# Substitutions in an antibody Fv against an archaeal cupin

Our target was an archaeal cupin domain-containing protein: MITRAVDTKTVKVTNKITRRMVVCGQKCQIIEFVLEKGAVIPAHRHPHEQIGYVQKGKLKMLIDGQISILTQGDGYWIEPNVEHEVEVLEDSIAIDVFSPPREDFKT

We began with this antibody Fv: VH: EVKLEESGGGLVQAGGSMKLSCVASGFKFKYWAINWVRQSPEKGLEWVAEIAAKSEDSATHYAESVKGRFSISRDDSRSTVYLQMNNLRAEDTGIYYCTRQRDWPNPAMAYWGQGTSVTVSS VL: DIVLTQSPASLAVSPGQRATISCRPSESLLEDGRNNLNWFQQKPGQPPKLLIYAGSRLQSGVPARFTGSGSGTDFSLNIHPMEEDDIAMYFCQQDNQYPYTFGGGTKLEIK

The two are predicted to dock like this:
């Protein structure tokens, strides 16, 4: 099944963060996050495994106590229930894959 | 463990002032919005005010019933939110709770303090 | 302001039976596919405890006998099977827009 970008919905998460569910399968889900400079995704955890990469911009990521600065093309792996936090250093786009799909992101 | 502890309540005369504190621990306080919610037998649960995280420019919002009389502020270095209450009325009597949302990005108020009691005598 | 009308104000249910509490917002709480309606339980001397968020999502640590349903302007909290531990006040609350508002509450008792 093909999902066309024009048929997807952008959802405002905060004033500085939007998300778009690109596609959702039975075991995997792709989410696009558009992140304005200065946004913060505060420390949190979830049972869903998360893999992603920075399509554009610059992010400061804290994953399980370790800080990394990521730019275009850099990837990250967040194991289930690992605490993570993101500070947006430049206007960014991140592509994240969740397994299993996050029910709260299906719309 | 996320913890919130309110203090500063007590008895106050109508027209008086009182300042409540909410001390937080167990999370990076500066990245989280904090709300005040009050409760009385007559009016039930009422949202009072919110102060957003520093990353959201610490924006404030107030219930209409307290606008102009109450002021919410935060001191991120002390992990503390304050509620300055001026020109108090009998209807401000109640238990005041501070709250934080559940895990990002959901705004639902999952974490509550034990509350502090405010009594406004006429 | 969005008014949340809860019914009934008081409800008595036998153990093992179903309790149903209604919440009717004055405006739709459905925004961007999400229902911005939460349910809280409150026992005497305690702060409110979150049970259900986003209309139907079960909060961590809450027993599965609690279910939230509905959409838009018509929501329900179901408790089945009813247990003695569920004796409490129940409130719906919206976080769709400022000012956030609560329903008037429903007292749930054992019949």
């Amino acid at each position: 099944m093909i999902t066309r970008a024009v048929d997807t919905k952008t959802v405002k998460v905060t004033n500085k963060i939007t998300r778009r569910m690109v596609v959702c399968g039975q075991k995997c889900q792709i989410i696009e996050f558009v992140l304005e400079k200065g946004a913060v995704i505060p420390a949190h955890r979830h049972p869903h495994e998360q893999i992603g990469y920075v399509q554009k911009g610059k992010l400061k990521m804290l994953i399980d106590g370790q800080i990394s600065i990521l730019t275009q093309g850099d990837g990250y792996w967040i194991e289930p229930n690992v605490e993570h936090e993101v500070e947006v250093l430049e206007d960014s786009i991140a592509i994240d894959v969740f397994s299993p799909p996050r029910e709260d992101f299906k719309t | 463990e996320v913890k919130l502890e309110e203090s500063g309540g007590g008895l106050v005369q109508a027209g008086g002032s009182m300042k409540l504190s909410c001390v937080a621990s167990g999370f990076k306080f500066k990245y989280w919005a904090i709300n005040w919610v009050r409760q009385s037998p007559e009016k039930g649960l009422e949202w009072v005010a919110e102060i957003a995280a520093k990353s959201e420019d610490s924006a404030t919002h107030y219930a209409e019933s307290v606008k102009g009389r109450f002021s919410i502020s935060r001191d991120d270095s002390r992990s503390t939110v304050y509620l300055q209450m001026n020109n108090l009325r009998a209807e401000d009597t109640g238990i005041y709770y501070c709250t934080r949302q559940r895990d990002w990005p959901n705004p639902a108020m999952a974490y509550w303090g034990q509350g502090t009691s405010v009594t406004v005598s006429s | 302001d969005i008014v949340l009308t809860q019914s009934p104000a008081s409800l008595a249910v036998s153990p093992g039976q179903r309790a149903t509490i209604s919440c009717r917002p004055s405006e739709s709480l459905l925004e961007d596919g999400r229902n911005n309606l939460n349910w809280f339980q409150q026992k005497p001397g305690q702060p409110p405890k979150l049970l259900i968020y986003a209309g139907s999502r079960l909060q961590s640590g809450v027993p599965a006998r609690f279910t939230g349903s509905g959409s838009g302007t018509d929501f329900s909290l179901n408790i089945h099977p009813m247990e003695e531990d569920d004796i409490a006040m129940y409130f719906c609350q919206q976080d769709n827009q400022y000012p956030y508002t609560f329903g008037g509450g429903t007292k749930l008792e054992i019949k």

Numbering runs sequentially along each chain, without an antibody numbering scheme. Nothing here was measured: every structure and every outcome was computed.

The site combined strands, loops and a short helical stretch. In the starting model, heavy Trp104 lay against target Val13, Ile17, Ile41, Pro42 and His44. Heavy Tyr31 and Trp32 also met target Pro42, and heavy Ser55 made a backbone hydrogen bond to target Lys16. Salt bridges joined heavy Lys28 to target Glu85 and light Asp32 to target Lys9.

## 1. Heavy S55L, heavy D57S and light D32Y

Here heavy S55L, heavy D57S and light D32Y together lowered predicted binding sharply. Heavy Ser55 had met target Lys16 and Val40, heavy Asp57 had grazed target Lys16, and light Asp32 had paired with target Lys9. Removing two acids near lysines may have hurt, but the variant could not be placed reliably, and no substitution could be blamed alone.

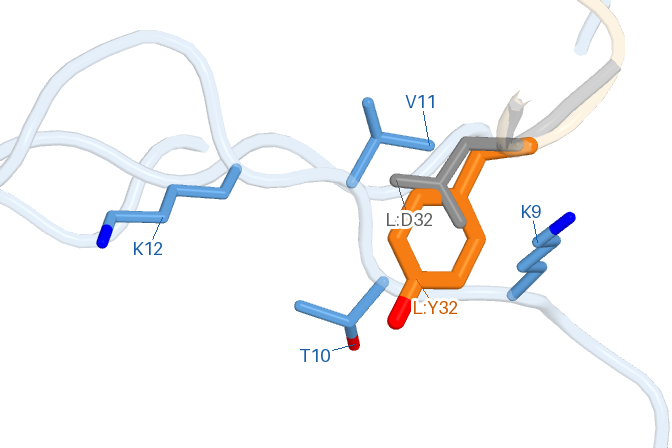
Light D32Y, overlaid on the earlier pose near target Lys9 and Val11, with the old side chain gray, the new one orange and target residues blue. Here and below, any dashes link polar atoms that lie close in one sampled model; the text goes by what most predictions agree on, which may be fewer bonds.

## 2. Heavy K28Y, heavy S55N and light G33L

The predicted affinity conferred by heavy K28Y, heavy S55N and light G33L trailed far behind that of the working design. The variant gave up the charge facing target Glu85 and added bulk beside target Val40 and Thr107. Its position on the target was uncertain, and the three effects could not be separated.

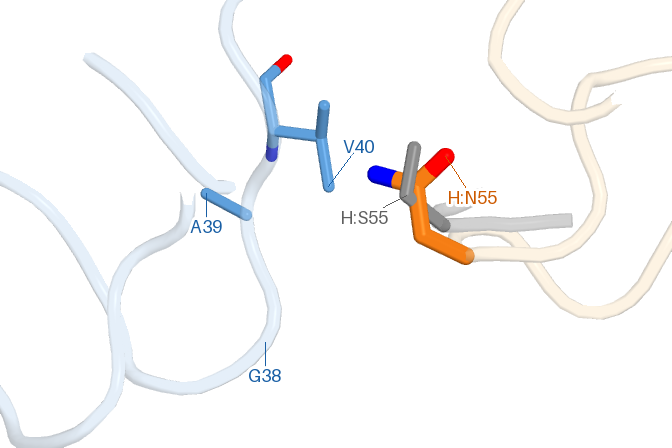
Heavy S55N, overlaid on the earlier pose near target Gly38, Ala39 and Val40.

## 3. Light R57V

Next came light R57V, whose modelled binding was weaker than the working design's. The arginine, in CDR-L2, had only brushed target Glu103 and Asp104, yet with valine no dependable pose emerged. A positive charge near those acids may have mattered even without close contact.

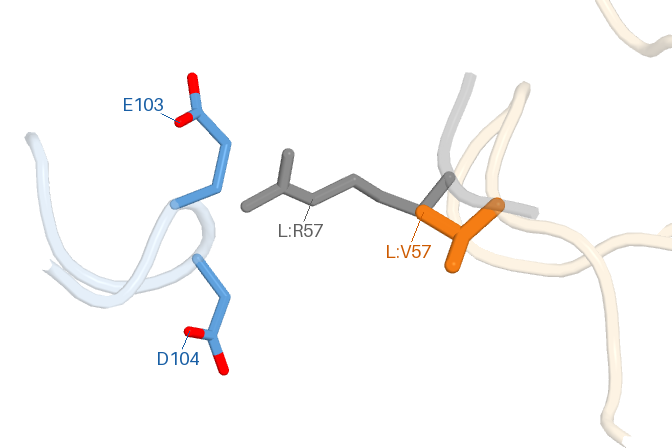
Light R57V beside target Glu103 and Asp104.

## 4. Light G33N

Light G33N, compared with the working design, produced roughly equivalent predicted binding. Glycine in CDR-L1 had scarcely reached target Thr107, whereas asparagine rested against it. The extra contact brought no evident benefit, and we kept glycine.

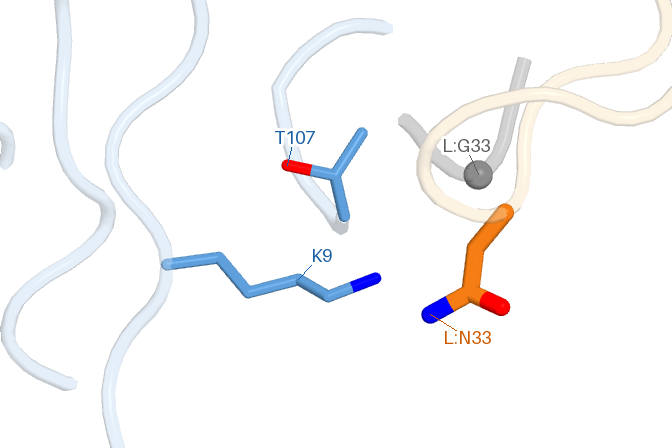
Light G33N beside target Lys9 and Thr107.

## 5. Light D32T

Light D32T left the Fv about as good a binder in the prediction. Aspartate had touched target Val11 and formed a salt bridge with target Lys9, while threonine only skimmed target Val11 and Thr107. That bridge therefore seemed dispensable, though aspartate stayed.

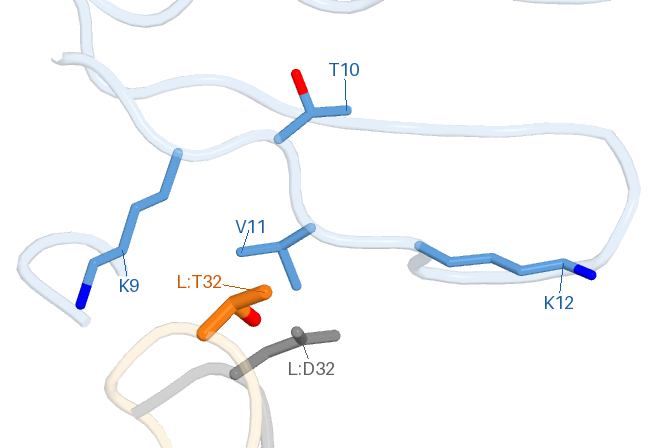
Light D32T beside target Lys9, Thr10, Val11 and Lys12.

## 6. Heavy Y31W

According to the structural model, heavy Y31W increased binding to the target. Tyrosine in CDR-H1 had contacted target Val40, Pro42 and Glu85, and tryptophan kept only the first two. Its broader ring probably covered that nonpolar pair better. This variant became the working design.

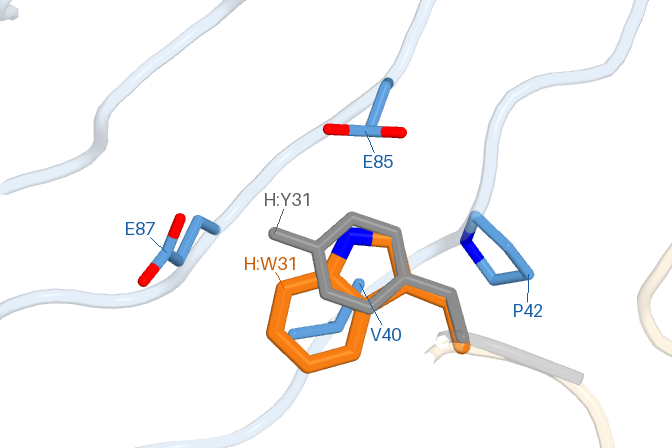
Heavy Y31W beside target Val40, Pro42, Glu85 and Glu87.

## 7. Heavy D103G, heavy W104L and light G33E

Here heavy D103G, heavy W104L and light G33E greatly lowered predicted binding, and the pose became unreliable. Heavy Trp104, in CDR-H3, had nestled among target Val13, Ile17, Phe33, Ile41 and Pro42, while the other two positions made only glancing contacts. Leucine may have been too small for that hydrophobic patch, but it was never tested alone.

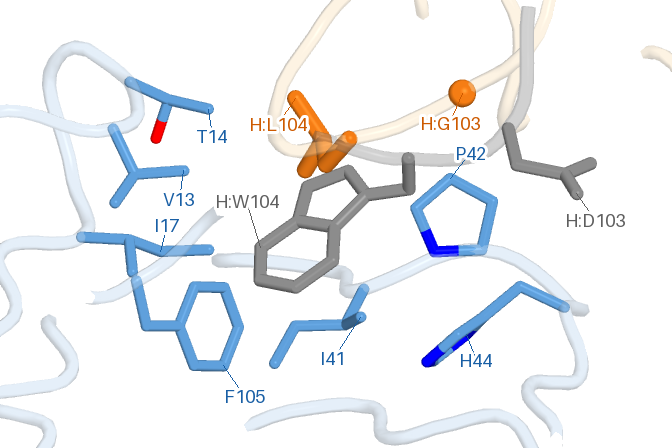
Heavy W104L and D103G, with target Val13, Ile17, Ile41, Pro42 and His44.

## 8. Heavy D57V

The computed affinity with heavy D57V fell far short of the working design's. Aspartate in CDR-H2 had lain just within reach of target Lys16, and with valine the model found no convincing arrangement. Lost charge attraction was a plausible cause, although so faint a contact hardly explained so large a drop.

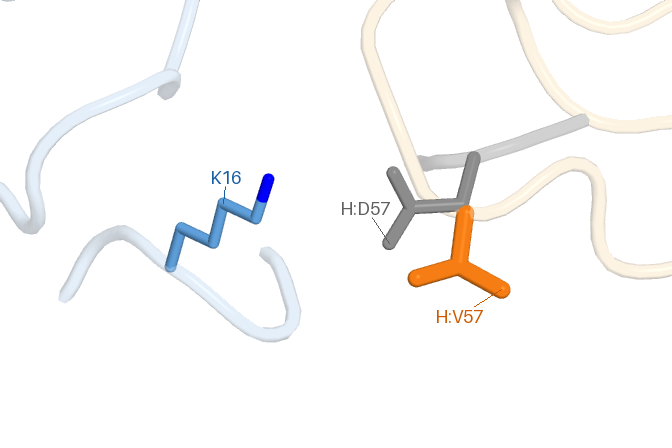
Heavy D57V, overlaid on the earlier pose near target Lys16.

## 9. Heavy D57P

We then assessed heavy D57P, whose predicted binding was much weaker than the working design's. Again the placement was uncertain. Proline restricts the backbone, but its similarity in outcome to valine pointed to a shared cause, perhaps the missing acid near target Lys16.

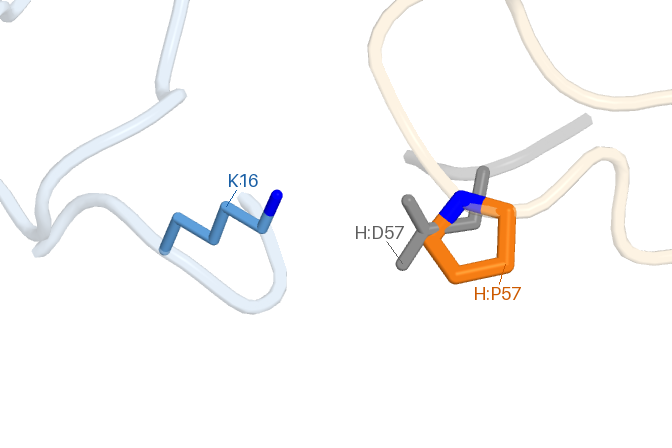
Heavy D57P, overlaid on the earlier pose near target Lys16.

## 10. Heavy K28Y

Heavy K28Y alone, set against the working design, produced looser predicted binding. Lysine in CDR-H1 had formed a salt bridge with target Glu85, whereas tyrosine found no lasting partner. Light Asp32 also lost its packing against target Lys9. The bulky ring apparently offered nothing in exchange for these contacts.

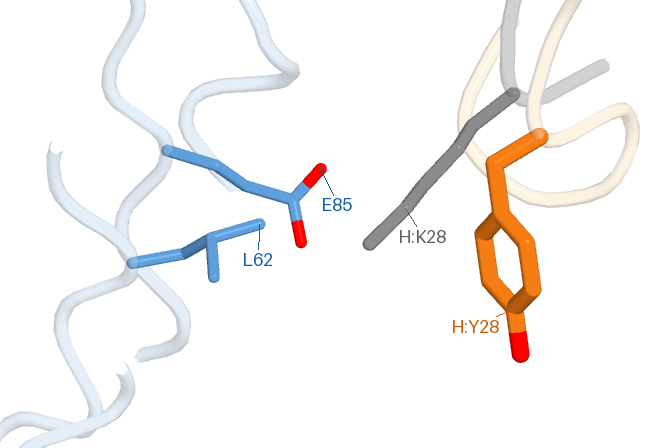
Heavy K28Y beside target Leu62 and Glu85.

## 11. Light R57K

Light R57K left the Fv a comparable binder by prediction. In the working design, the arginine lay against target Glu103 and Asp104 and hydrogen-bonded to the former's backbone. Lysine held no persistent contact, and packing at target Phe105 and Lys9 was lost, but polar links to target Asn15, Lys16 and Thr107 appeared elsewhere. Those gains may have compensated, or the positive charge, which valine lacked, may have sufficed. We retained arginine.

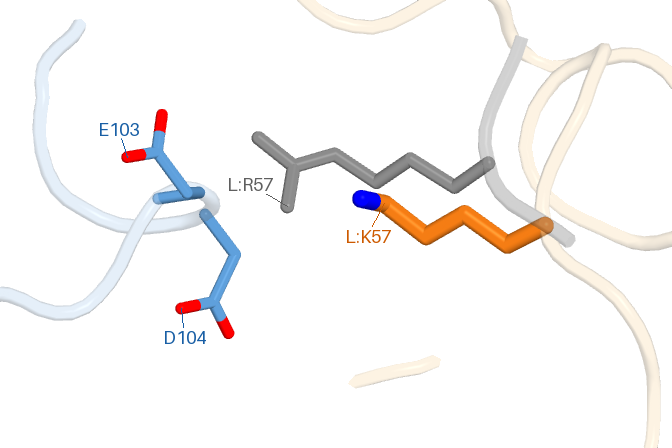
Light R57K beside target Glu103 and Asp104.

## 12. Light D32E

According to the model, light D32E left binding essentially unaffected. Aspartate's contacts with target Lys9 and Val11 gave way to a backbone hydrogen bond with target Thr107. As with threonine, losing the salt bridge seemed to cost little. The working design stood.

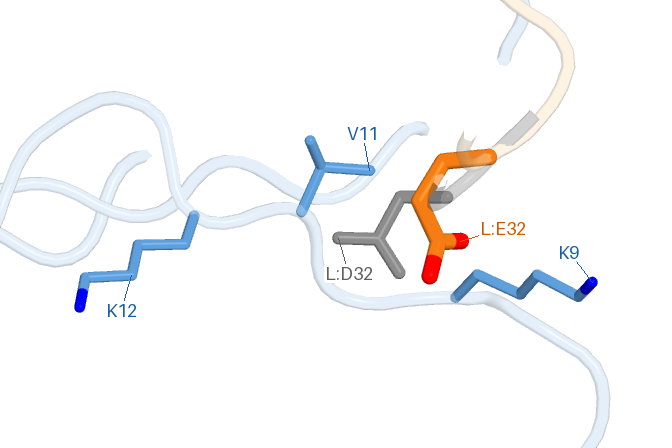
Light D32E beside target Lys9, Val11 and Lys12.

## 13. Light G33D

Here light G33D kept predicted binding about steady. Where glycine had been at the fringe of target Lys9 and Thr107, aspartate formed a salt bridge with the first and leaned on the second. Perhaps these contacts barely repaid the cost of displacing water. We did not adopt it.

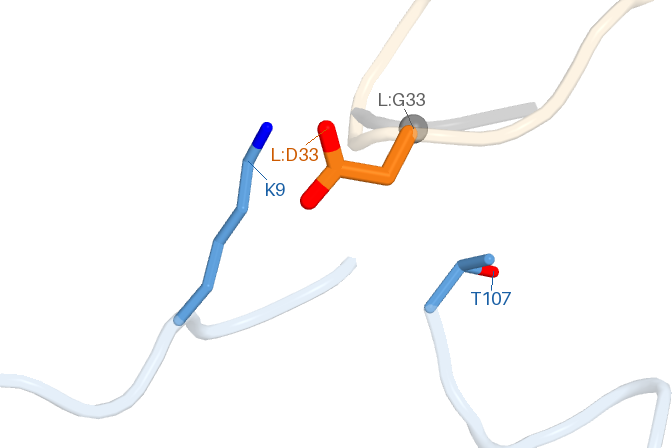
Light G33D beside target Lys9 and Thr107.

## 14. Heavy D57E

The predicted affinity conferred by heavy D57E exceeded that of the working design. Glutamate, one methylene longer, turned a marginal contact with target Lys16 into a salt bridge. Together with the valine and proline results, this suggested that both charge and reach mattered. We carried it forward.

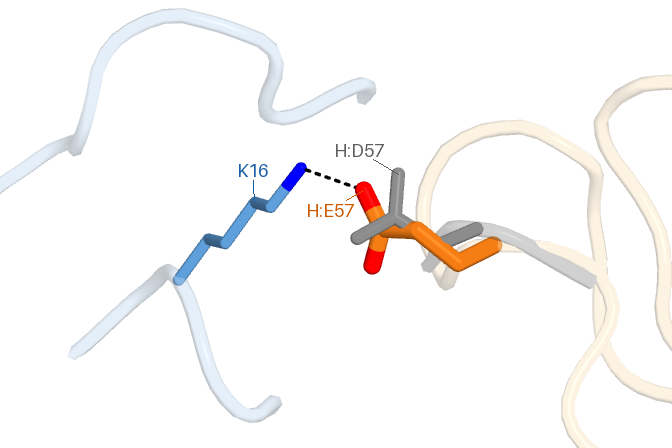
Heavy D57E beside target Lys16.

## 15. Heavy P105D

For heavy P105D, computed binding was stronger than the working design's. Proline in CDR-H3 had rested against target Phe105, whereas aspartate sat near target Asp104, a like charge that would ordinarily repel it. Meanwhile, heavy Trp104 gained contact with target Thr14. Removing proline may have let the loop settle differently, but the contacts did not fully explain the gain. The substitution joined the working design.

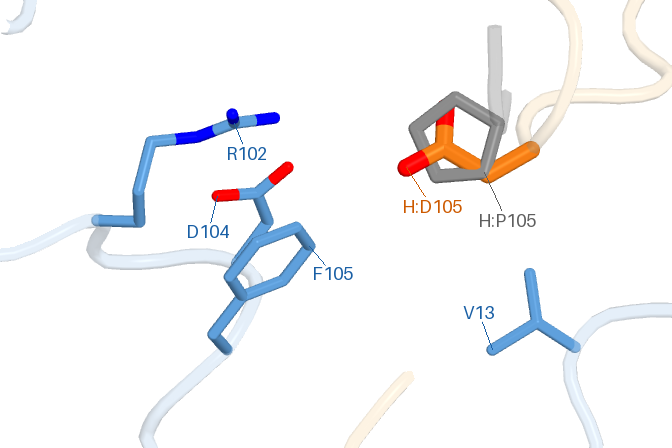
Heavy P105D beside target Val13, Arg102, Asp104 and Phe105.

## 16. Heavy I34M

Heavy I34M, compared with the working design, gave much the same predicted binding. Neither side chain at this CDR-H1 position consistently reached the target. A new hydrogen bond between heavy Glu56 and target Asn15 brought no clear advantage, and isoleucine remained.

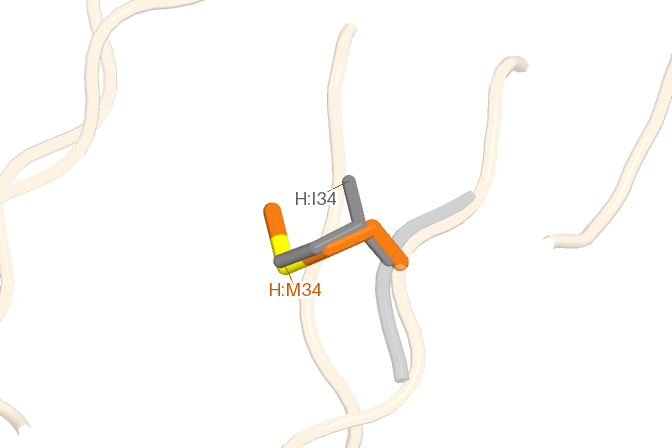
Heavy I34M, with no target residue close enough to be drawn.

## 17. Heavy K28N, heavy N106E and light E31K

Heavy K28N, heavy N106E and light E31K left the Fv a stronger predicted binder. Heavy Asn28 only grazed target Glu85, giving up the salt bridge, and the other two positions had no regular target contact before or after. These contacts did not account for the improvement, and no substitution could be credited alone. We kept all three.

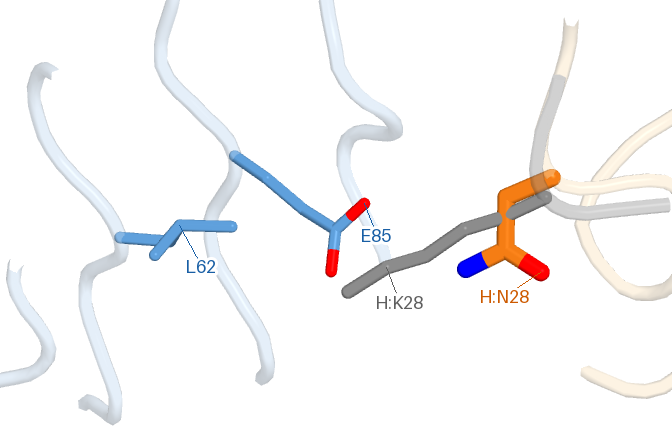
Heavy K28N beside target Leu62 and Glu85.

## What this target asked of a binder

That variant was the best overall, with a confidently modelled interface and far stronger predicted binding than the start. It carried heavy K28N, Y31W, D57E, P105D and N106E, plus light E31K.

Its sequence was: VH: EVKLEESGGGLVQAGGSMKLSCVASGFNFKWWAINWVRQSPEKGLEWVAEIAAKSEESATHYAESVKGRFSISRDDSRSTVYLQMNNLRAEDTGIYYCTRQRDWDEPAMAYWGQGTSVTVSS VL: DIVLTQSPASLAVSPGQRATISCRPSESLLKDGRNNLNWFQQKPGQPPKLLIYAGSRLQSGVPARFTGSGSGTDFSLNIHPMEEDDIAMYFCQQDNQYPYTFGGGTKLEIK

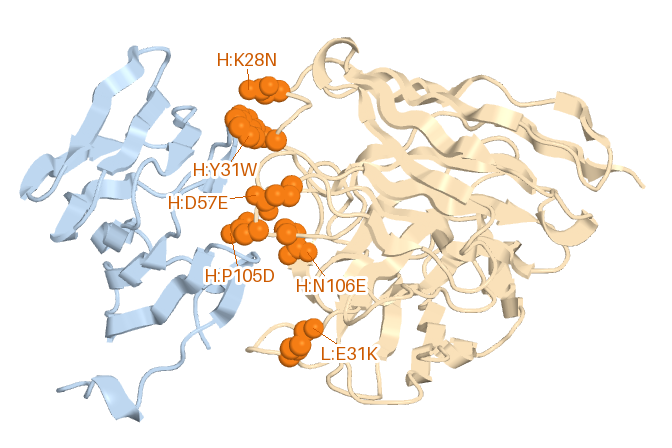
The whole final complex, with the target pale blue, the binder pale orange and side chains that differ from the start as orange spheres.

The predictions favored large aromatic side chains on the target's nonpolar surface: heavy Trp31 over target Val40 and Pro42, and heavy Trp104 among target Val13, Ile17, Ile41, Pro42 and His44. Heavy Trp32 and Ser55 persisted beside them, though neither was tested alone.

Among charged residues, they favored glutamate at heavy 57, long enough to reach target Lys16, and aspartate at heavy 105, which paired with target Arg102 in the final model despite the nearby target Asp104. Light 57, facing target Glu103 and Asp104, did best with a basic residue. Light 32 and 33 tolerated several polar side chains without gain, and the salt bridges to target Lys9 and Glu85 appeared optional.

The predictions argued against valine or proline at heavy 57, valine at light 57 and tyrosine at heavy 28. Replacing heavy Ser55 or Trp104 also looked risky, although that evidence came only from combined substitutions.